User: What is the target, and where does the antibody sit on it?

Target: MNHQADHTELLRTILKPLLEDFLYWFGRAKSLLENHDMPTLDTAEQADLLARIIGAHQEVMAAKTLFASLGEQVAVDLSVVNQWHQLVAECWTVSIAYHRSQDSTL

Starting Fv: VH: QVQLVQSGAEVKKPGSSVKVSCKASGDISSTLGFSWVRQAPGQGLEWMGGIIFIFDTINYAPKFQDTVTITADKSTNTVYMEMRSLRSEDTAVYYCASMKLSDNKRIVLDPWGQGTLVTVSS VL: QSALTQPASVSGSPGQSITISCTGTSSDVGDLRYVSWYQQHPGKAPKLMIFDVSKRPSGVSNRFSGSKSGNTASLTISGLQVEDEADYYCSSNRIAGSFAVFGGGTKLTVL

Predicted complex (target, then binder):
Amino acid sequence: MNHQADHTELLRTILKPLLEDFLYWFGRAKSLLENHDMPTLDTAEQADLLARIIGAHQEVMAAKTLFASLGEQVAVDLSVVNQWHQLVAECWTVSIAYHRSQDSTL
Amino acid sequence: QVQLVQSGAEVKKPGSSVKVSCKASGDISSTLGFSWVRQAPGQGLEWMGGIIFIFDTINYAPKFQDTVTITADKSTNTVYMEMRSLRSEDTAVYYCASMKLSDNKRIVLDPWGQGTLVTVSS
Amino acid sequence: QSALTQPASVSGSPGQSITISCTGTSSDVGDLRYVSWYQQHPGKAPKLMIFDVSKRPSGVSNRFSGSKSGNTASLTISGLQVEDEADYYCSSNRIAGSFAVFGGGTKLTVL
């Protein structure tokens, strides 16, 4: 049912760990792209991806702070959450290619 | 407790589309949503995408983002996967799987549907 | 491409214990903190055997156990039975991005 207490508890169960997972993966990707050249990207593509990661990381931090400030009530735009999911998947694909290139330097 | 029944096998020509259904029945109280996973003959499992009902969030693996559409009918507990512009390499068994949240707040796939064979041949 | 590496095949005799490994390509992409394991018999759907590294769903035999050390997860099957002959997949499970990432699979043969 859509009681306020039930809604808030369900959101705590799912949204908080989701936002933390975004911060974790954006942080890992940011560090990787700042310190290494990605074999699947040219310089401009890598700079663009890094800028999008930094922006998304800041957006997620703001969303987490707002969630906490509103007593864990949700004010997150689902279209923005969808964009974060897609960016994490993009980062994963680029990171995989990088790490595989390091394992097979033949 | 939850059971997933998928639509029947399909034979398709290259360039066409297919829409596979997955109907959930039984106790779906622990089901967050559904994933679609494919398996080409003799190959491994490949996650295609999934939907989380509570957020109405639909995620796709990058490989499938432009050719796959996942939709749901919550009134009938049915999820659909439509794949467009089919190629012969899209011949596979397509599984739906129920997504549950583990104790460590991660998505696990349990149970799975029986699979739907889609054959794409010219 | 798979972020998780499994041996293509392993074999054992009835009554023995065998271990199937799953190694993340790196800590940046192969997240084994919450690995799951799936069993698949020929022509059948996968079945969840292990989740959260070492937990068994209801109805899964305690002959199946899971562990992790560093960036390698292990599925161990003790008291091997002919019916255990199947393909086994590890999976990295997330909430953000792709909800599941599978290893390439390991064919277990019981001789």

Model: It is a DUF2605 domain-containing protein from Cyanophyceae, possibly just one domain. The site is helical, running roughly from Leu10 to Arg28 and from Leu78 to Arg100. All structures and binding outcomes here are computed, and none has experimental support. H: and L: mark the antibody's heavy and light chains, each numbered sequentially, while unprefixed residues are the target's.

User: What does L:G97N do to the interaction?

Model: It is predicted to loosen it greatly. L:Gly97, in CDR-L3, hydrogen-bonds to His85 through its backbone, whereas the mutant cannot be placed reliably. The loop may need glycine's small size or flexibility.

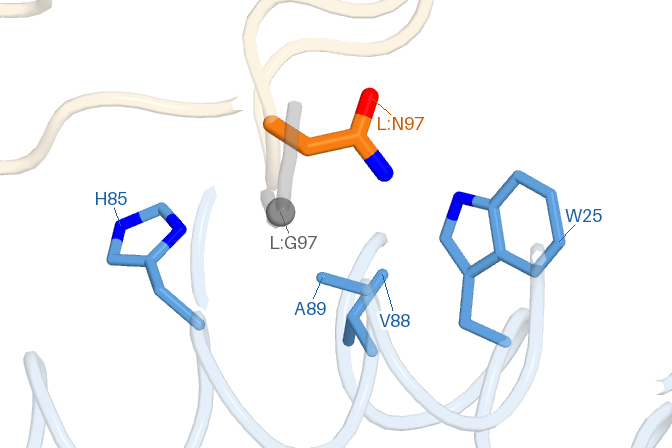
L:G97N near His85 and Val88, with old side chains gray, new ones orange and target residues blue. Throughout, dashed lines are the polar contacts of just the one model drawn; some don't hold up in repeat predictions, and the text doesn't count them.

User: Do L:D28W and L:A96M together reduce the hold?

Model: Yes, the predicted hold is much reduced, with no dependable pose. L:Asp28 in CDR-L1 makes a salt bridge with Arg28 and a hydrogen bond to His99. L:Ala96 in CDR-L3 nestles against Asp21, Phe22 and Val88. Lost charge or added bulk could be responsible.

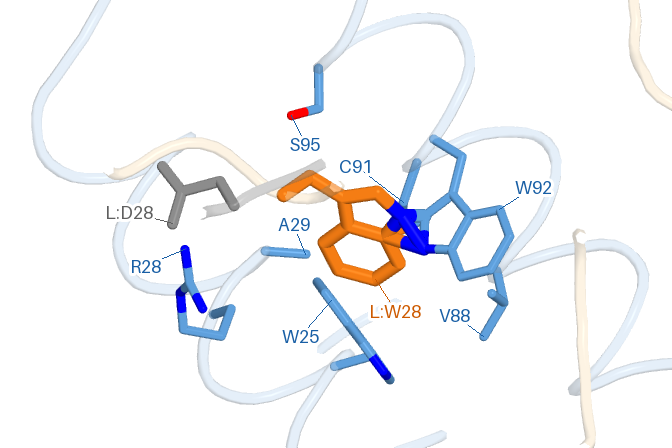
L:D28W with Trp25, Arg28 and Trp92.

User: Is L:A96K likely to gain or lose affinity?

Model: It is expected to lose a great deal. Alanine's packing and backbone bond to Asp21 give way to an uncertain placement. A long, charged side chain probably fits poorly beside Phe22 and Val88.

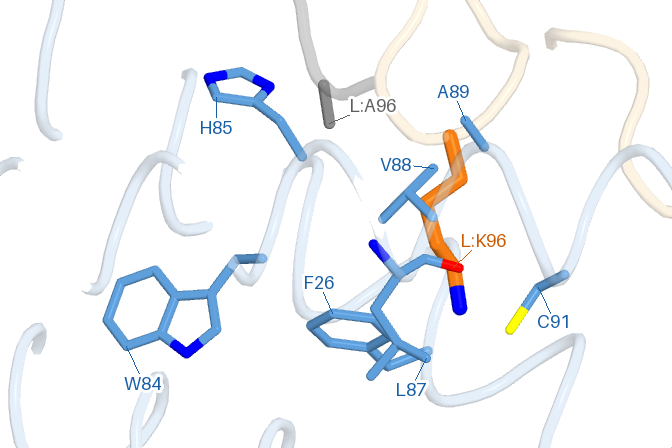
L:A96K laid onto the earlier pose, near His85 and Val88.

User: How does L:G97E affect the thermodynamic favourability of binding?

Model: It falls steeply in the prediction. As with asparagine, no trustworthy pose replaces the one with glycine bonded to His85, again suggesting little tolerance for a side chain.

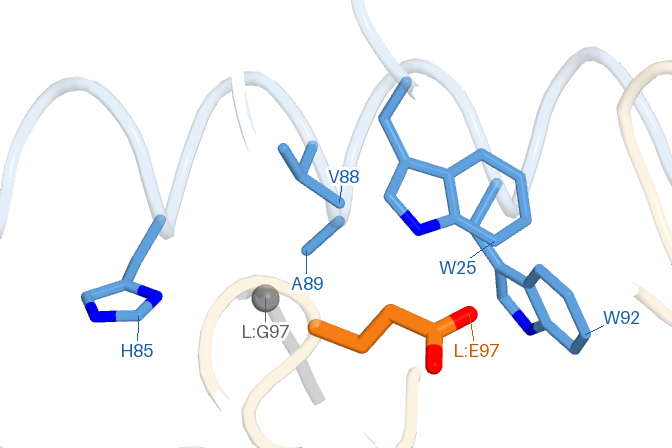
L:G97E with His85, Val88 and Trp92.

User: Can the H:R106G, L:V101F mutant out-bind the incumbent, the best design so far?

Model: No, it is predicted to fall short. Glycine removes the salt bridge from H:Arg106 in CDR-H3 to Asp21. L:Phe101 rests on Trp92 as valine does, but L:Arg94 loses that tryptophan and L:Thr25 loses His99. Either edit could carry the cost.

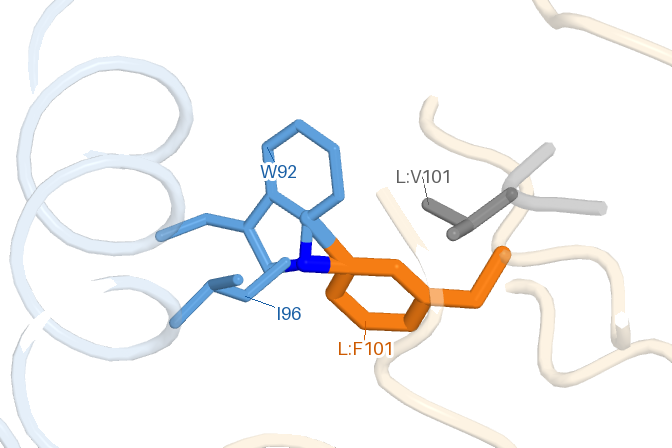
L:V101F beside Trp92 and Ile96.

User: What do L:R94P and L:A96V do to the interaction?

Model: They loosen it in the model. L:Arg94 in CDR-L3 lies against Trp25 and Trp92, while proline only grazes Asp21. L:Val96 adds contacts with Trp25 and His85 but lacks alanine's backbone bond to Asp21. The wider packing apparently cannot repay these losses.

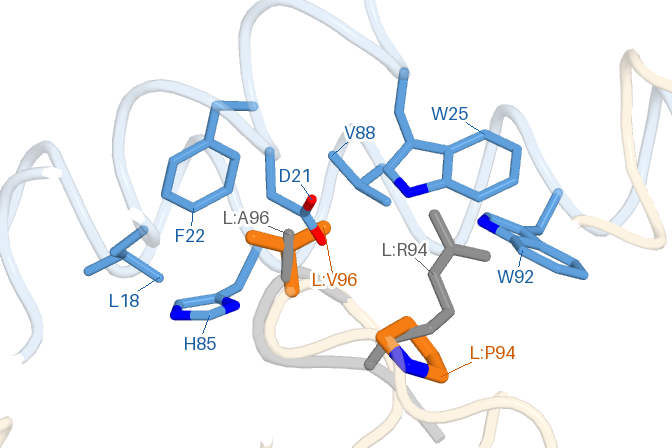
L:R94P and L:A96V among Asp21, Phe22, Trp25 and Trp92.

User: Do L:I95Q and L:F99N weaken the hold?

Model: Yes, the computed hold is far weaker, and the pose becomes uncertain. L:Ile95 packs against Pro17 and Leu18, with a backbone bond to Asp21, while L:Phe99 just brushes His85. Making both CDR-L3 positions polar may cost hydrophobic burial or unsettle the loop.

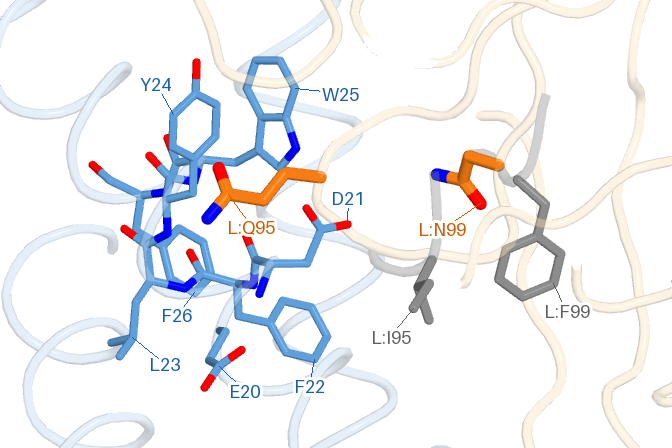
L:I95Q and L:F99N laid onto the earlier pose, near Asp21, Phe22 and Trp25.

User: Would L:I95L gain or lose affinity?

Model: It is predicted to gain, and becomes the incumbent. Leucine keeps Pro17, Leu18 and the backbone bond, and also packs against Asp21. The contact change is modest, but branching farther from the backbone may let the same hydrophobic bulk settle more comfortably.

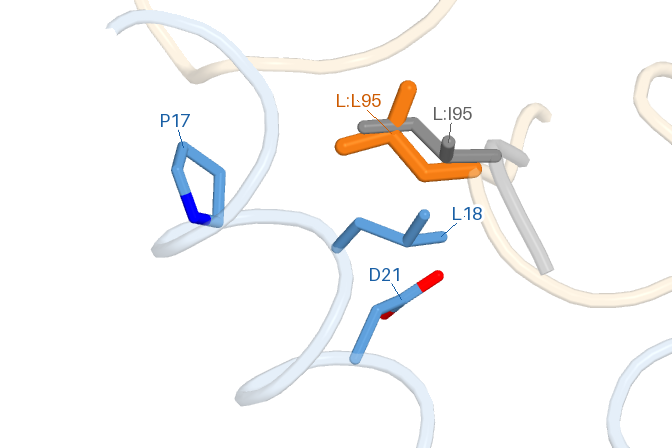
L:I95L with Pro17, Leu18 and Asp21.

User: How does L:R94L affect the favourability of binding?

Model: Predicted favourability drops sharply. Leucine retains both tryptophan contacts and adds a backbone bond to Trp25, so local contacts do not explain it. Elsewhere, L:Leu95 trades Pro17 for Phe22 and H:Phe55 leaves Leu78. Arginine's length or charge may help seat the whole Fv.

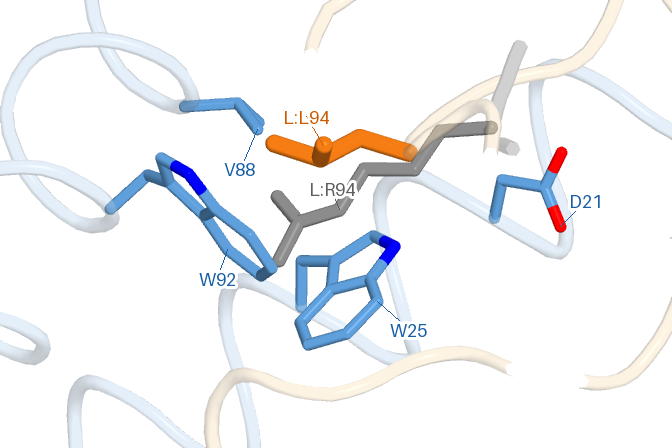
L:R94L with Asp21, Trp25 and Trp92.

User: Can L:R94N with L:L95I out-bind the incumbent?

Model: No, it falls short in the prediction. Asparagine keeps Trp92 but loses Trp25. The restored isoleucine touches Ile14 in place of Pro17 and lacks the backbone bond to Asp21. Since the pair undoes a gain, asparagine's own share is unclear.

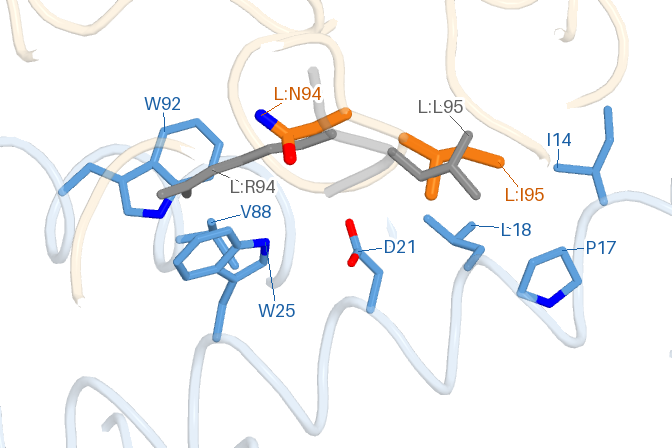
L:R94N and L:L95I with Ile14, Pro17, Asp21, Trp25 and Trp92.

User: What do H:T57V and L:R94A do to the interaction?

Model: They are predicted to loosen it severely. H:Thr57 in CDR-H2 leans on Asn82, which valine hardly reaches. L:Ala94 keeps both tryptophans and adds a backbone bond to Trp25, while H:Phe55 loses Ile14 and H:Asn59 loses His85. The resemblance to L:R94L points toward arginine's removal, without isolating it.

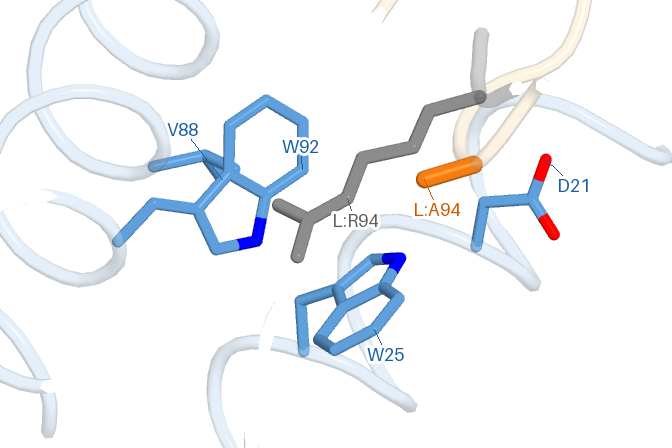
L:R94A with Asp21, Trp25 and Trp92.

User: Does H:N59K reduce the hold?

Model: Yes, the modelled hold is greatly reduced. H:Asn59 in CDR-H2 touches and hydrogen-bonds to His85, but the mutant finds no reliable pose. Lysine's length and positive charge may be hard to accommodate there.

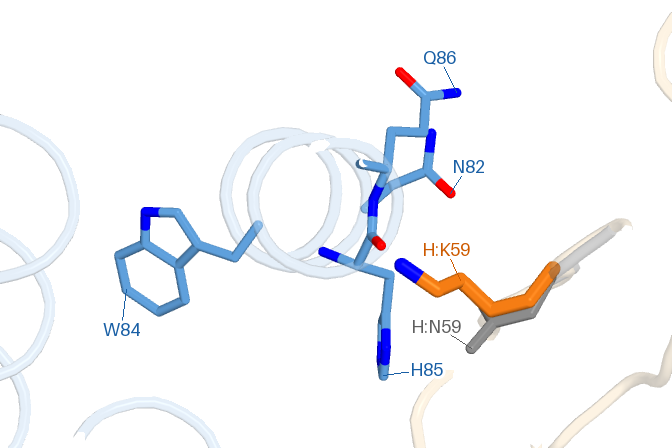
H:N59K laid onto the earlier pose, near Asn82 and His85.

User: Is the L:S27N, L:D28A mutant likely to gain or lose affinity?

Model: It is expected to lose. Like serine, L:Asn27 hydrogen-bonds to Arg28, here through its backbone, and it adds contact with His99. L:Ala28 gives up the Arg28 salt bridge and His99 hydrogen bond, and L:Ser26 also loses its bond to His99. Disruption of this polar network is the likely cause.

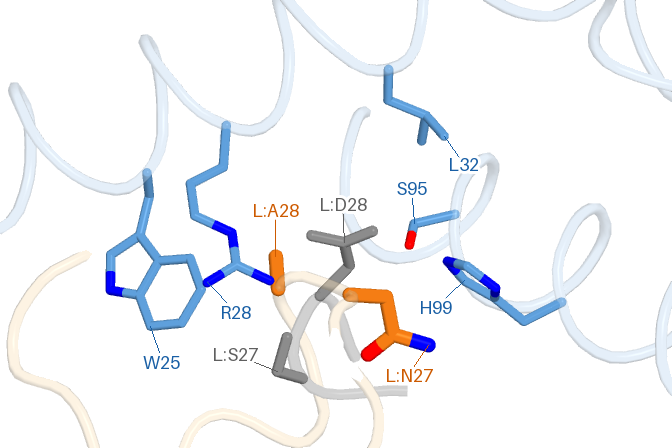
L:S27N and L:D28A with Arg28 and His99.

User: How do H:L32Y and H:T57V affect the favourability of binding?

Model: It rises in the prediction, and this mutant becomes the incumbent. H:Tyr32 in CDR-H1 contacts Ile14 as leucine does. H:Val57 keeps Asn82 and adds His85, while H:Phe55 gains Val81, His85 and a backbone bond to Asn82. H:Asn59 leaves His85, so that bond appears dispensable. Closer CDR-H2 packing may explain the gain, though neither edit is tested alone.

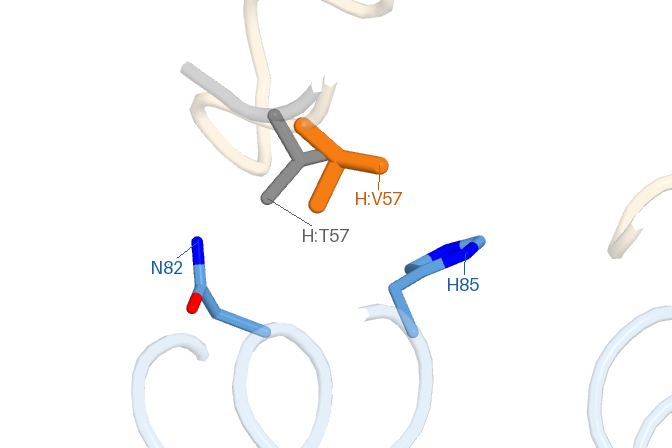
H:T57V with Asn82 and His85, the earlier binder laid onto the mutant's pose.

User: Can H:L101R with L:L95V out-bind the incumbent?

Model: No, it is predicted to fall far short, without a credible pose. H:Leu101 in CDR-H3 skims Leu10 and Ile14, and L:Leu95 covers Pro17 and Leu18. Arginine brings charge toward a hydrophobic patch and valine shortens the reach, so either could be harmful.

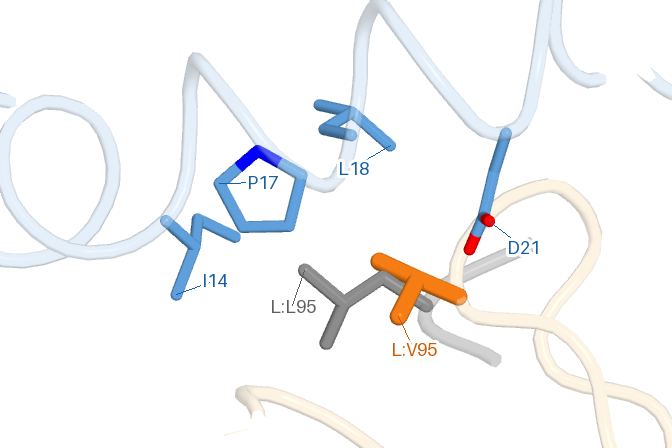
L:L95V with Ile14, Pro17, Leu18 and Asp21.

User: What do L:R94M and L:G97I do to the interaction?

Model: They loosen it greatly in the model. In this incumbent, L:Arg94 lies along Asp21, Tyr24 and Trp25 and forms a salt bridge with Asp21, whereas methionine keeps only Trp25. L:Ile97 presses on Val88, which glycine only grazes. Both the lost charge and the added bulk are plausible causes.

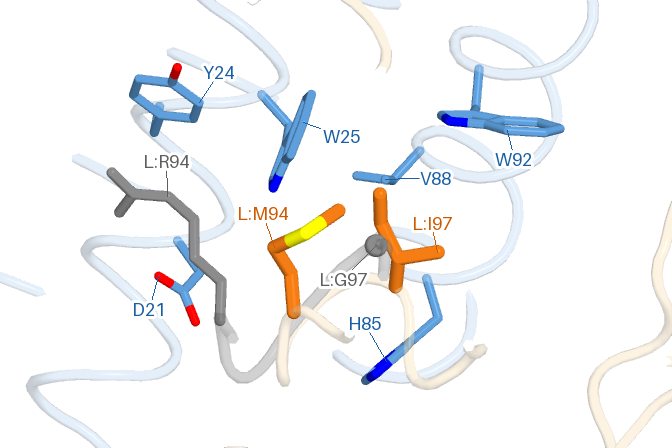
L:R94M and L:G97I with Asp21, Tyr24, Trp25 and Val88.

User: Do H:F55M and H:V57N weaken the hold?

Model: Yes, the predicted hold is weaker. H:Phe55 spans Leu11, Ile14, Leu18, Leu78, Val81 and His85. Of these, methionine keeps only Leu11 and Leu18, though the backbone bond to Asn82 survives. H:Asn57 gains a hydrogen bond to Asn82 but loses His85. The new bond seems a poor exchange for broad nonpolar packing.

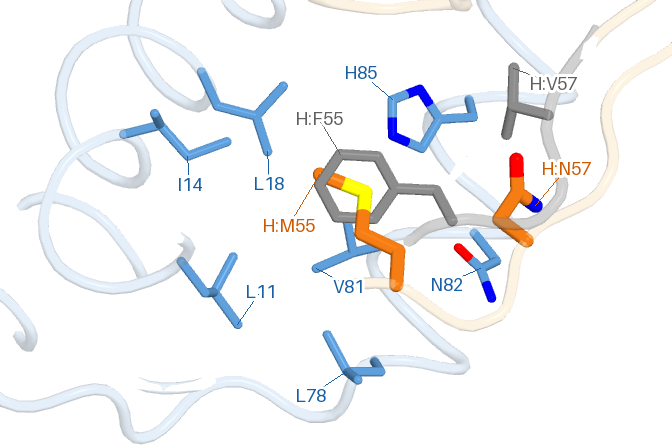
H:F55M and H:V57N with Leu11, Leu18, Leu78, Asn82 and His85.

User: Would H:K100G with L:S98A gain or lose affinity?

Model: The pair is predicted to gain, and becomes the incumbent. Neither lysine nor glycine at H:100 in CDR-H3 makes lasting contact with the target, and L:Ala98 gives up serine's contact with Trp92. Meanwhile, H:Ile52 gains His85, and L:Phe99 gains Val88 and Ala89. The benefit looks indirect, perhaps from the loops settling differently, and cannot be assigned to either edit.

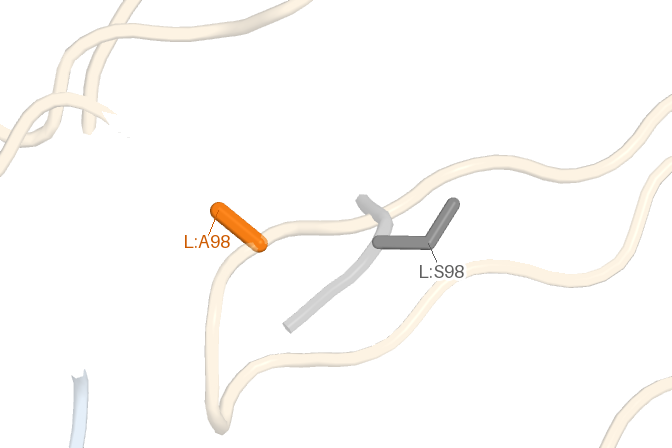
L:S98A, with the earlier binder laid onto the mutant's pose and no target residue near enough to draw.

User: Which design is best overall?

Model: The one carrying H:L32Y, H:T57V, H:K100G, L:I95L and L:S98A. Its modelled interface is confident, and it is predicted to bind far better than the starting Fv.

Final Fv: VH: QVQLVQSGAEVKKPGSSVKVSCKASGDISSTYGFSWVRQAPGQGLEWMGGIIFIFDVINYAPKFQDTVTITADKSTNTVYMEMRSLRSEDTAVYYCASMGLSDNKRIVLDPWGQGTLVTVSS VL: QSALTQPASVSGSPGQSITISCTGTSSDVGDLRYVSWYQQHPGKAPKLMIFDVSKRPSGVSNRFSGSKSGNTASLTISGLQVEDEADYYCSSNRLAGAFAVFGGGTKLTVL

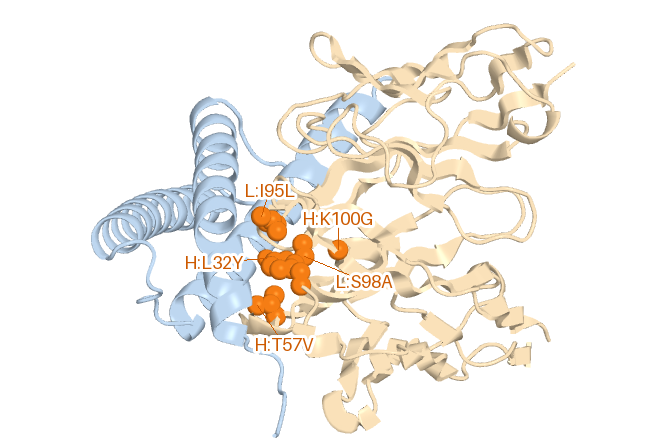
The final complex, with the target pale blue, the binder pale orange and side chains that differ from the start as orange spheres.

User: What does this target want from a binder?

Model: The predictions favor a closely fitted CDR-L3. That means arginine at L:94 against Trp25 and Trp92, leucine at L:95 over Pro17 and Leu18, and small residues at L:96 and L:97, where alanine and glycine make backbone bonds to Asp21 and His85. L:Phe99 extends the packing across Val88, Ala89 and Trp92.

In CDR-H2, they favor a broad aromatic side chain at H:55 for the patch around Leu11, Leu18, Leu78 and Val81. Valine fits beside it at H:57, at least in combination with H:Tyr32. In CDR-L1, they favor aspartate at L:28, supported by L:Ser26 and L:Ser27, to engage Arg28 and His99.

The changes to avoid are larger side chains at L:96 or L:97, replacing L:Arg94 or L:Asp28, lysine at H:59, and polar or charged residues facing the hydrophobic patches. Several of these lessons rest on paired edits and remain tentative. Extra contacts alone do not guarantee better predicted binding, which seems to depend on how the loops sit together.